The target was a four helix bundle protein from Verrucomicrobiota.

Target sequence: METFEKLEVWREGKELAVEIYRSFRGCRDFSFRDQIQRAAVSVPANIAEGLERNSPAECKQFMSFAKGSAGEVRAFLLIAEEVQLLDKDQAQRLREQAIRVSKRLYRFILSLEARFHLKRGGCRTPFPPST

Starting minibinder sequence: EETIIEEEEIDQEEAKDILGNESEIQEKFGGDIIKERYYDDENGNLVFEITLRSRDNPDQEIILRFIFLEPDDDDDDDDDDSSAIKMEIVVKQ

The two are predicted to dock like this:
């Protein structure tokens, strides 16, 4: 596979991380900012790592990690809105970015499952699994 | 010099049946798989292609193209399994 830089799934994941950094630049809640920024960077980092793997099963696993990190970003944005670290419009725009990234990751995972007969993941249940 | 000779909307199970059996693909289309690639089309859809070299006509490539269509949507349902896949069969000389 050519470089991950050419795929929209990575490009949009990277853009989400950039916008999270920009949106929290003036944030004084340093613990919250550090957590959401780490989650956001994990999105494009896991996508890039998955695309650099030679195994389709490993690629899918890293895409799933990236999707989980995008979900974390969505959760942090809901909290950030409610505690007024971001205004409503800002939080909504960033949440929509995270949703788009999550949908692209779903499509990529779907393609890997179809092409390589990988087992469909448990994230299709109506509830998260208990740990 | 690409000509689309067939196009069809399929679901994920149909795509899996087609994509996951390489020997049947090679037998049905009379060719050997020479490359596979991912890219995004102009509409932002993920595309996956399998290219075969025809055994009977070595100047000819056959491309199986799978376009993973995004739903038109606000549907953030947990069970968003409704996506269509557009399959195209392309002949290239």
């Amino acid at each position: 596979m050519e470089t991950f830089e050419k795929l929209e799934v990575w490009r949009e994941g990277k853009e989400l991380a950039v916008e999270i950094y920009r949106s929290f630049r003036g944030c004084r809640d340093f613990s919250f900012r550090d957590q959401i920024q780490r989650a956001a960077v994990s999105v494009p980092a896991n996508i890039a790592e998955g695309l650099e793997r030679n195994s389709p099963a490993e690629c899918k696993q890293f895409m799933s990690f990236a999707k989980g990190s995008a979900g974390e970003v969505r959760a942090f944005l809901l909290i950030a809105e409610e505690v007024q670290l971001l205004d409503k419009d800002q939080a909504q725009r960033l949440r929509e970015q995270a949703i788009r990234v999550s949908k692209r990751l779903y499509r990529f995972i779907l393609s890997l499952e179809a092409r390589f007969h990988l087992k469909r993941g448990g994230c299709r249940t109506p509830f998260p699994p208990s740990t | 010099e690409e000509t689309i000779i067939e196009e069809e909307e399929i679901d994920q199970e149909e795509a899996k049946d087609i994509l996951g059996n390489e020997s049947e693909i090679q037998e049905k289309f009379g060719g050997d798989i020479i490359k596979e690639r991912y890219y995004d089309d102009e509409n932002g859809n993920l595309v996956f292609e399998i290219t075969l070299r025809s055994r009977d006509n070595p100047d000819q490539e056959i491309i199986l193209r799978f376009i993973f269509l995004e739903p038109d949507d606000d549907d953030d349902d947990d069970d968003d399994d409704s996506s269509a896949i557009k399959m195209e069969i392309v002949v290239k000389q």

All structures and effects here were computational, so prediction, not an assay, decided each outcome.

The L46S, E70W, D80E candidate was built from the starting design and was predicted to be the weaker binder. Binder position 46 left target Phe108 for Arg107, while Trp70 lay against target Lys103, Arg104 and Arg107 without the old salt bridge to Arg104. Binder Glu80 paired with target Lys67, but the pose moved and binder Tyr38 lost its hydrogen bond to target Ser111. These losses may have outweighed the gains.

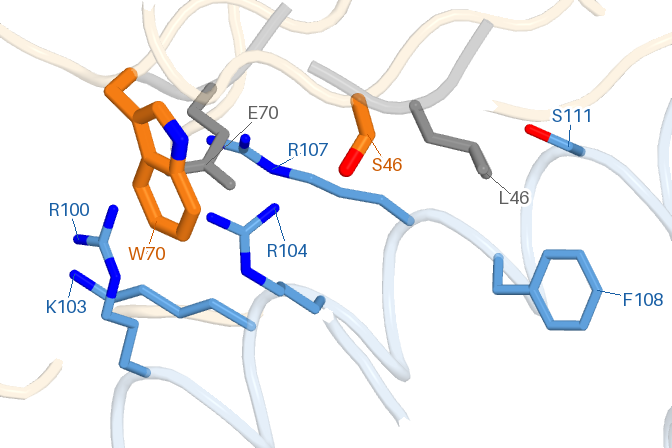
E70W and L46S near target Lys103, Arg104, Arg107 and Phe108, with old side chains in gray, new ones in orange and target residues in blue. Only one of the repeated predictions is pictured each time, with dashes for its possible hydrogen bonds; the text follows the consensus of the predictions, so the two can differ.

As a variant of the current lead, still the starting design, S23E, D40Q, S54N, D81S was a far weaker binder in the prediction. It could not be placed reliably on the target. Of the four binder residues, only Asp40 had been firmly engaged, hydrogen bonding to the backbone of target Glu8 and forming a salt bridge with Arg104. Neutral glutamine cannot keep that bridge, which made D40Q the likeliest cause.

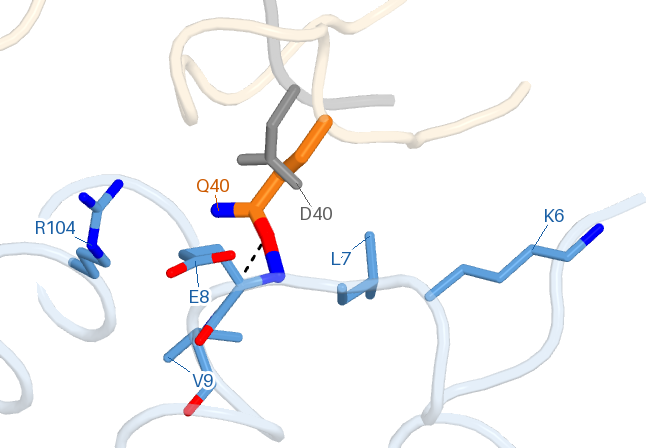
D40Q near target Glu8, Val9 and Arg104.

When Y38F, G44L, L46Y, E70I was assessed, it was predicted to bind less strongly than the current lead. The bulkier binder Leu44 and Tyr46 reached target Glu8 and Val9, respectively, in a shifted pose. However, binder position 38 lost its hydrogen bond to target Ser111, and position 70 its salt bridge to Arg104. The extra packing apparently did not compensate.

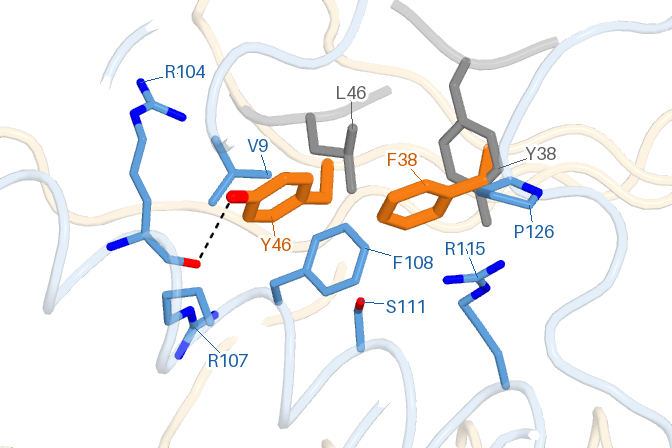
Y38F and L46Y near target Val9, Arg104, Arg107, Phe108 and Ser111.

Applied to the current lead, F48I with P71R was predicted to be neutral for binding. Binder position 48 moved from target Arg115 to Ser111, and Arg71 only grazed target Arg107, where proline had packed. Binder Gln12 gained a hydrogen bond to the backbone of target Leu110, perhaps offsetting lost contacts with Ala114 and Ser111.

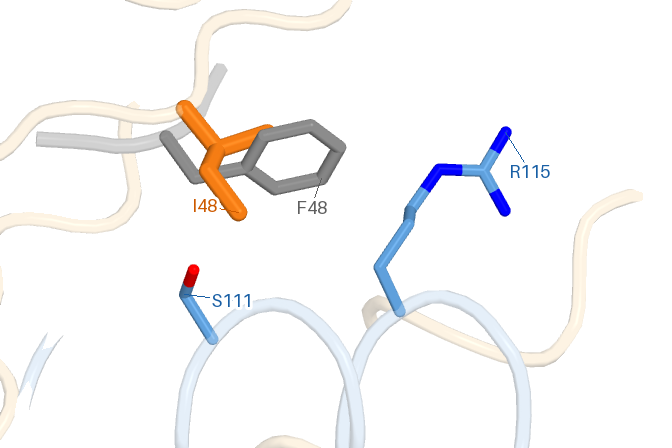
F48I beside target Ser111 and Arg115.

The D75G, D78S candidate came out neither stronger nor weaker than the current lead in modelled binding. Binder Asp75 had only brushed target Lys103, and position 78 had no lasting contact before or after. Both loop charges seemed dispensable, although binder Leu69 lost its backbone hydrogen bond to target Arg107.

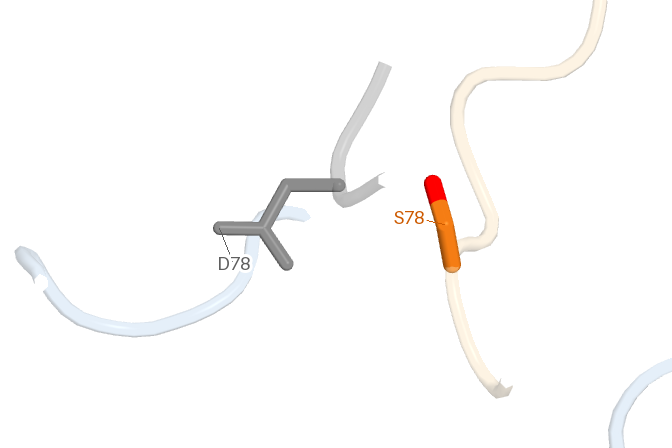
D78S, with the old binder overlaid on the new pose and no target residue near enough to draw.

As a variant of the current lead, L19K, D80E was a weaker predicted binder. Binder Leu19 had rested on target Ala114 and Arg115, with a backbone hydrogen bond to the latter. Lys19 kept none of this, plausibly because a positive side chain is a poor neighbour for arginine. The pose shifted, and binder Glu80 found no stable partner.

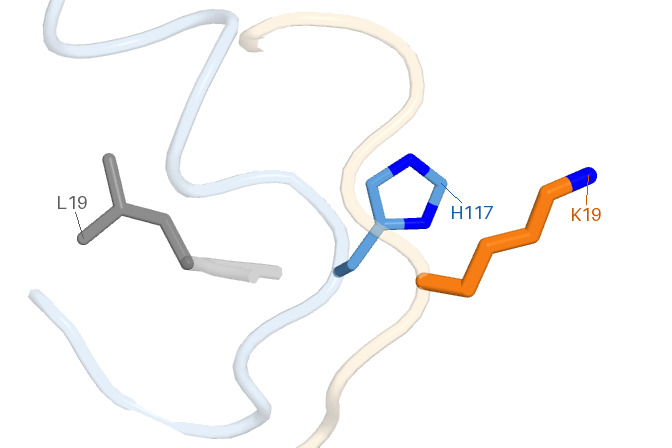
L19K near target His117, with the old binder overlaid on the new pose.

For N21L with Y38F, computed binding was weaker than for the current lead. Binder position 21 gave up only a faint touch on target His117. Binder Phe38 kept target Phe108 and reached Leu112, but lost Met1 and the hydrogen bond to Ser111. With the aromatic ring retained, removing its hydroxyl was the more plausible cost.

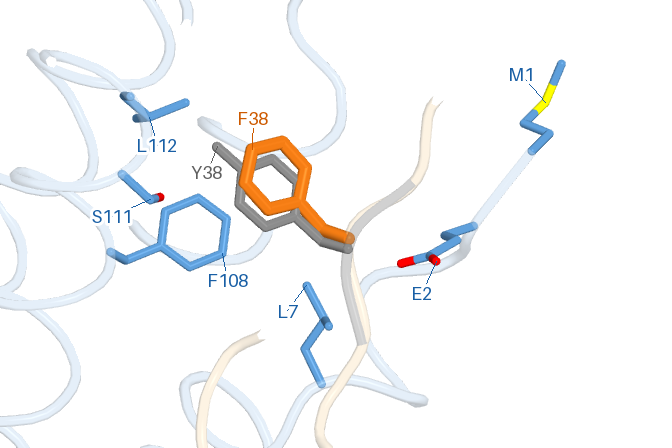
Y38F among target Met1, Phe108, Ser111 and Leu112.

Together, D11T, D17E and D79V were predicted to benefit binding, and this candidate became the current lead. None of the three positions held a steady target contact before or after, so direct contacts did not explain the gain. Elsewhere, binder Gly20 formed a hydrogen bond between its backbone and that of target Ala114, and binder Ile50 settled against target Arg115.

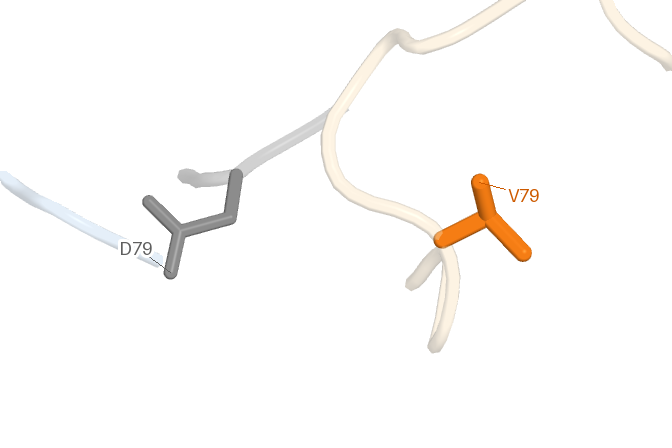
D79V, with the old binder overlaid on the new pose and no target residue within drawing range.

The E36T, D76A candidate was built from this lead and was the weaker binder by prediction. Binder Thr36 could not keep the salt bridge to target Arg115, and Ala76 only skimmed target Lys103. As the pose moved, binder Glu22 also lost its bridge to Arg115, and Leu19 and Gly20 lost backbone hydrogen bonds. Loosening this network probably hurt.

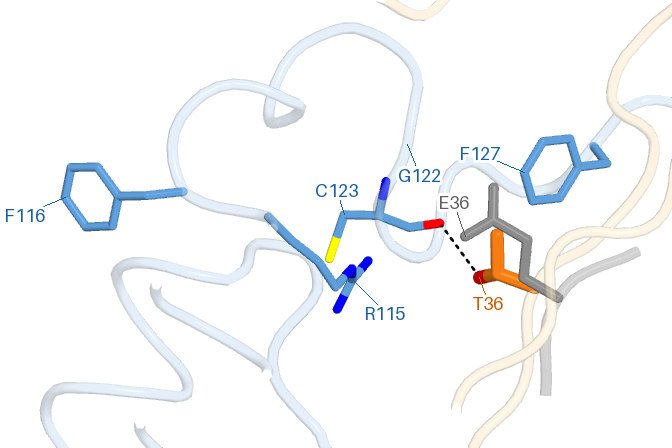
E36T near target Arg115, Phe116 and Phe127.

As a variant of the current lead, N21L, E36A, D81N was expected to bind about equally well. The same bonds around target Arg115 disappeared, and binder positions 21 and 81 left target His117 and Tyr106. In this shifted pose, though, binder Ala36 and Ile33 packed against target Phe127, and Glu22 against Leu118. New nonpolar contact may have made up for the salt bridges.

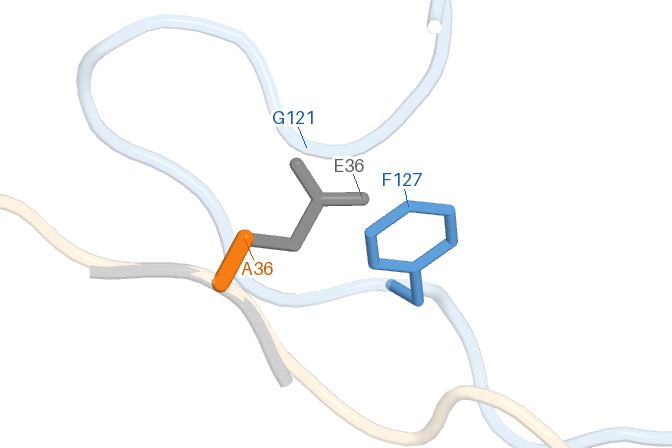
E36A near target Gly121 and Phe127, with the old binder overlaid on the new pose.

With K16R and Y38F, the binder was predicted to hold the target far less strongly than the current lead did. Binder Arg16 stayed on target Ala114 and added a hydrogen bond to the backbone of Glu113. Binder Phe38 again lacked the bond to target Ser111, and Ile50 came off Arg115. Such modest changes did not account for so large a drop.

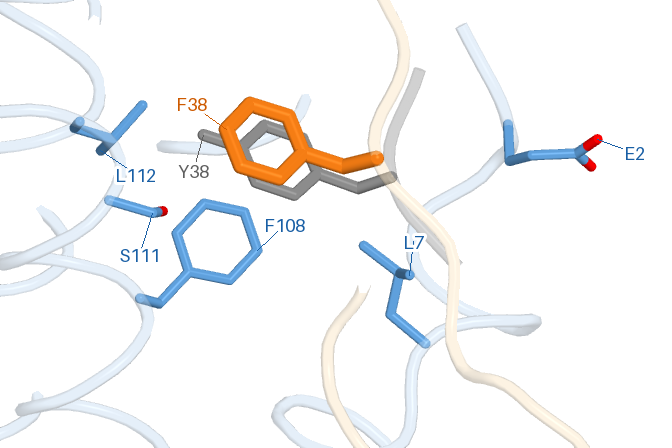
Y38F beside target Phe108, Ser111 and Leu112.

Applied to the current lead, E24K, Y38I, L46A, E70A was predicted to be beneficial, and all four swaps were carried forward. Binder Ile38 packed on target Phe108 and Leu112, Ala46 kept Arg107, and Lys24 made no steady contact. Binder Ala70 gave up salt bridges to target Arg104 and Arg107, so neither these nor the Tyr38 hydroxyl was essential. The smaller side chains may have let the binder reseat, and in the new pose its Arg37 paired with target Glu2.

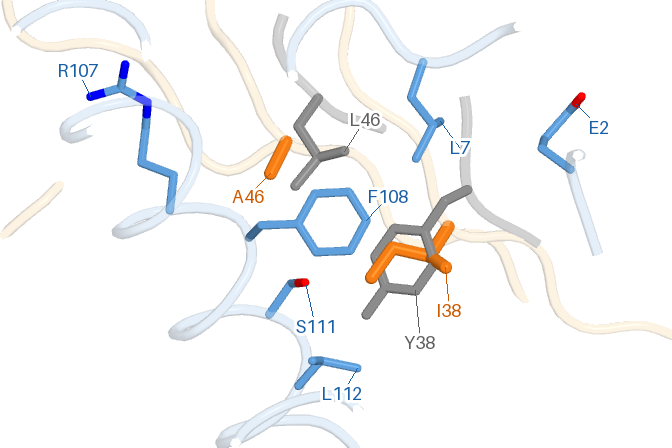
Y38I and L46A near target Glu2, Arg107, Phe108 and Leu112.

The Q12I, D41H, F48W candidate, made from the new lead, was much the weaker predicted binder. Binder Ile12 could not keep glutamine's hydrogen bond to the backbone of target Leu110, while His41 retained its backbone bond to Arg104. Binder Trp48 added hydrogen bonds to target Ser111 and packing on Leu112. However, the salt bridge to target Glu2 broke and binder Glu42 approached the like charge of target Glu8, both possible penalties.

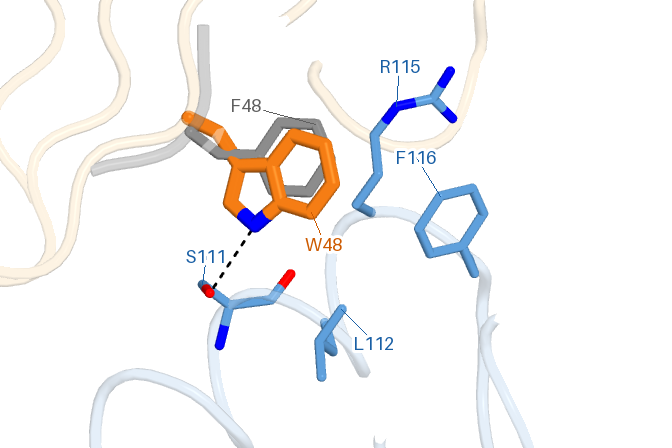
F48W among target Ser111, Leu112, Arg115 and Phe116.

As a variant of the current lead, E22P, F48L, F68M, D75T bound more weakly in the prediction. Binder Pro22 lost the salt bridge to target Arg115, and Thr75 a backbone bond to Lys103. Binder Leu48 kept only Arg115, losing Ser111 and Phe116, while Met68 traded target Leu110 and Ala114 for Arg107. The two flat rings had probably covered this helix better.

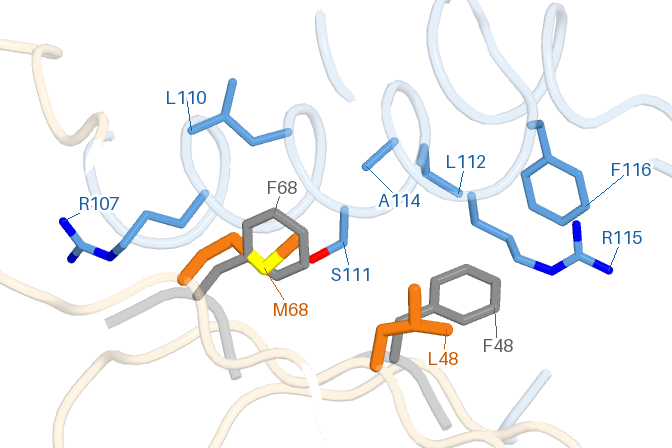
F68M and F48L along target Arg107, Leu110, Ser111, Ala114, Arg115 and Phe116.

Modelled binding for R37F, D41I, D74P, D76L fell far below that of the current lead. Binder Phe37 abandoned target Glu2, although Ile41 kept the backbone bond to target Arg104. Binder positions 74 and 76 both lost backbone hydrogen bonds to target Lys103, perhaps because proline reshaped the loop. The combined loss of polar contacts may explain the fall.

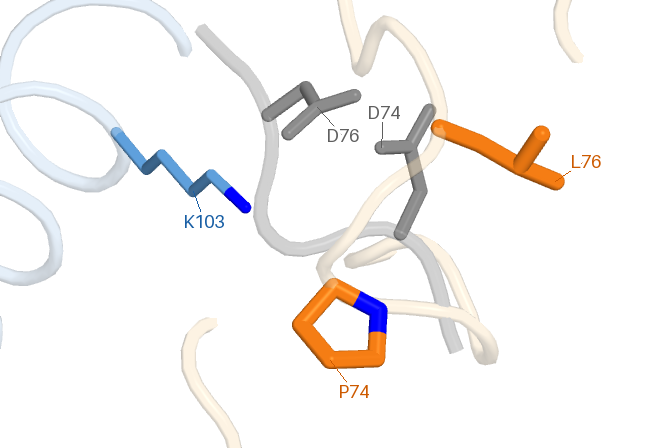
D76L and D74P near target Lys103, with the old binder overlaid on the new pose.

Introducing R37N, D74W and D80M into the current lead was predicted to be detrimental. Binder Asn37 lost the salt bridge to target Glu2. Binder Trp74 and Met80 packed on target Lys103 and Tyr106, respectively, in place of backbone hydrogen bonds, and the pose moved. This second setback involving position 37 suggested that its positive charge mattered, though neither candidate isolated it.

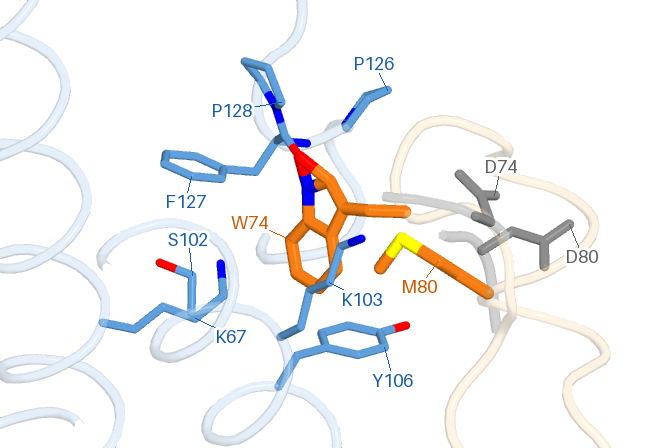
D74W and D80M near target Lys67, Lys103 and Tyr106.

The L19Q, F48Q candidate was computed to be a far weaker binder than the current lead. Binder Gln19 actually added contact with target Ala114 and a backbone bond to Arg115, but Gln48 lost Ser111 and Phe116. Hydrogen bonds from binder Gln12 to target Leu110 and from Gly20 to His117 also went. Polar amides probably suited these packing sites poorly.

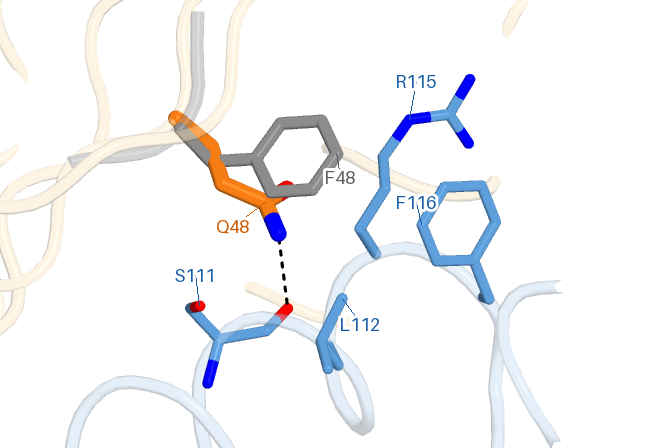
F48Q beside target Ser111, Leu112, Arg115 and Phe116.

As a variant of the current lead, D76A, D81A was a stronger predicted binder, and both swaps were kept. Binder Ala76 lost a backbone bond to target Lys103 and only brushed it and Ile99, while position 81 still just grazed target Tyr106. The contacts did not explain the gain, though reduced repulsion within the binder's acidic loop might have.

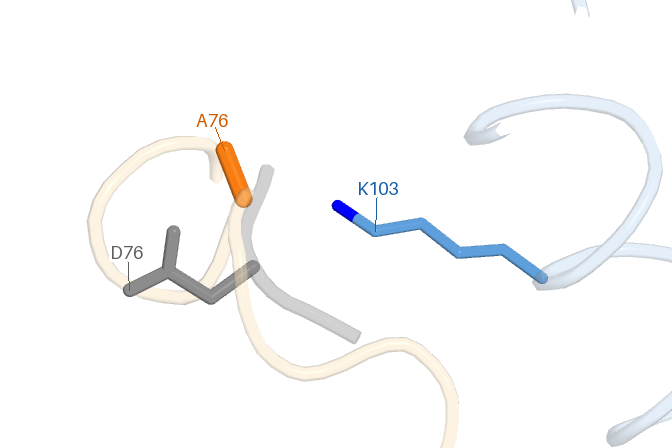
D76A near target Lys103.

That candidate was the best overall, with a confidently modelled interface and far better predicted binding than the start. It carried D11T, D17E, E24K, Y38I, L46A, E70A, D76A, D79V and D81A.

Final sequence: EETIIEEEEITQEEAKEILGNESKIQEKFGGDIIKERIYDDENGNAVFEITLRSRDNPDQEIILRFIFLAPDDDDADDVDASSAIKMEIVVKQ

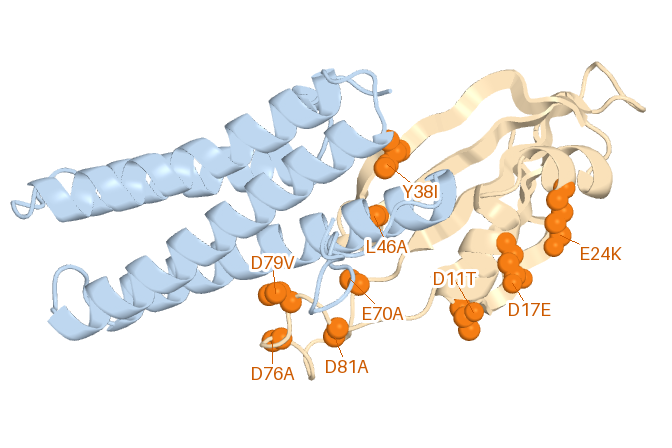
The final complex, with the target in pale blue, the binder in pale orange and side chains that differ from the start as orange spheres.

The predictions favored a binder that covered the target helix from Lys103 to Phe116 with nonpolar side chains and met nearby charges with opposite ones. On the binder, that meant Ile38 against target Phe108 and Leu112, Phe48 and Phe68 around Ser111, Leu19 on Arg115, Lys16 on Ala114, and small alanines at 46 and 70 beside Arg107. Binder Asp40 paired with target Arg104, Glu22 and Glu36 with Arg115, Arg37 with Glu2, and Asp80 with Lys67, while Gln12 hydrogen bonded to the backbone of Leu110. The binder's loop did well with fewer aspartates, at 76, 79 and 81.

The predictions disfavored candidates with phenylalanine at binder position 38, lysine or glutamine at 19, bulky residues at 70, or no charge at 37 or 40. Position 48 tolerated isoleucine early on, but later candidates with tryptophan, leucine or glutamine there fared worse, and the charge at 36 was spared only when new packing appeared. Every candidate combined several swaps, so these preferences for individual positions remained inferences.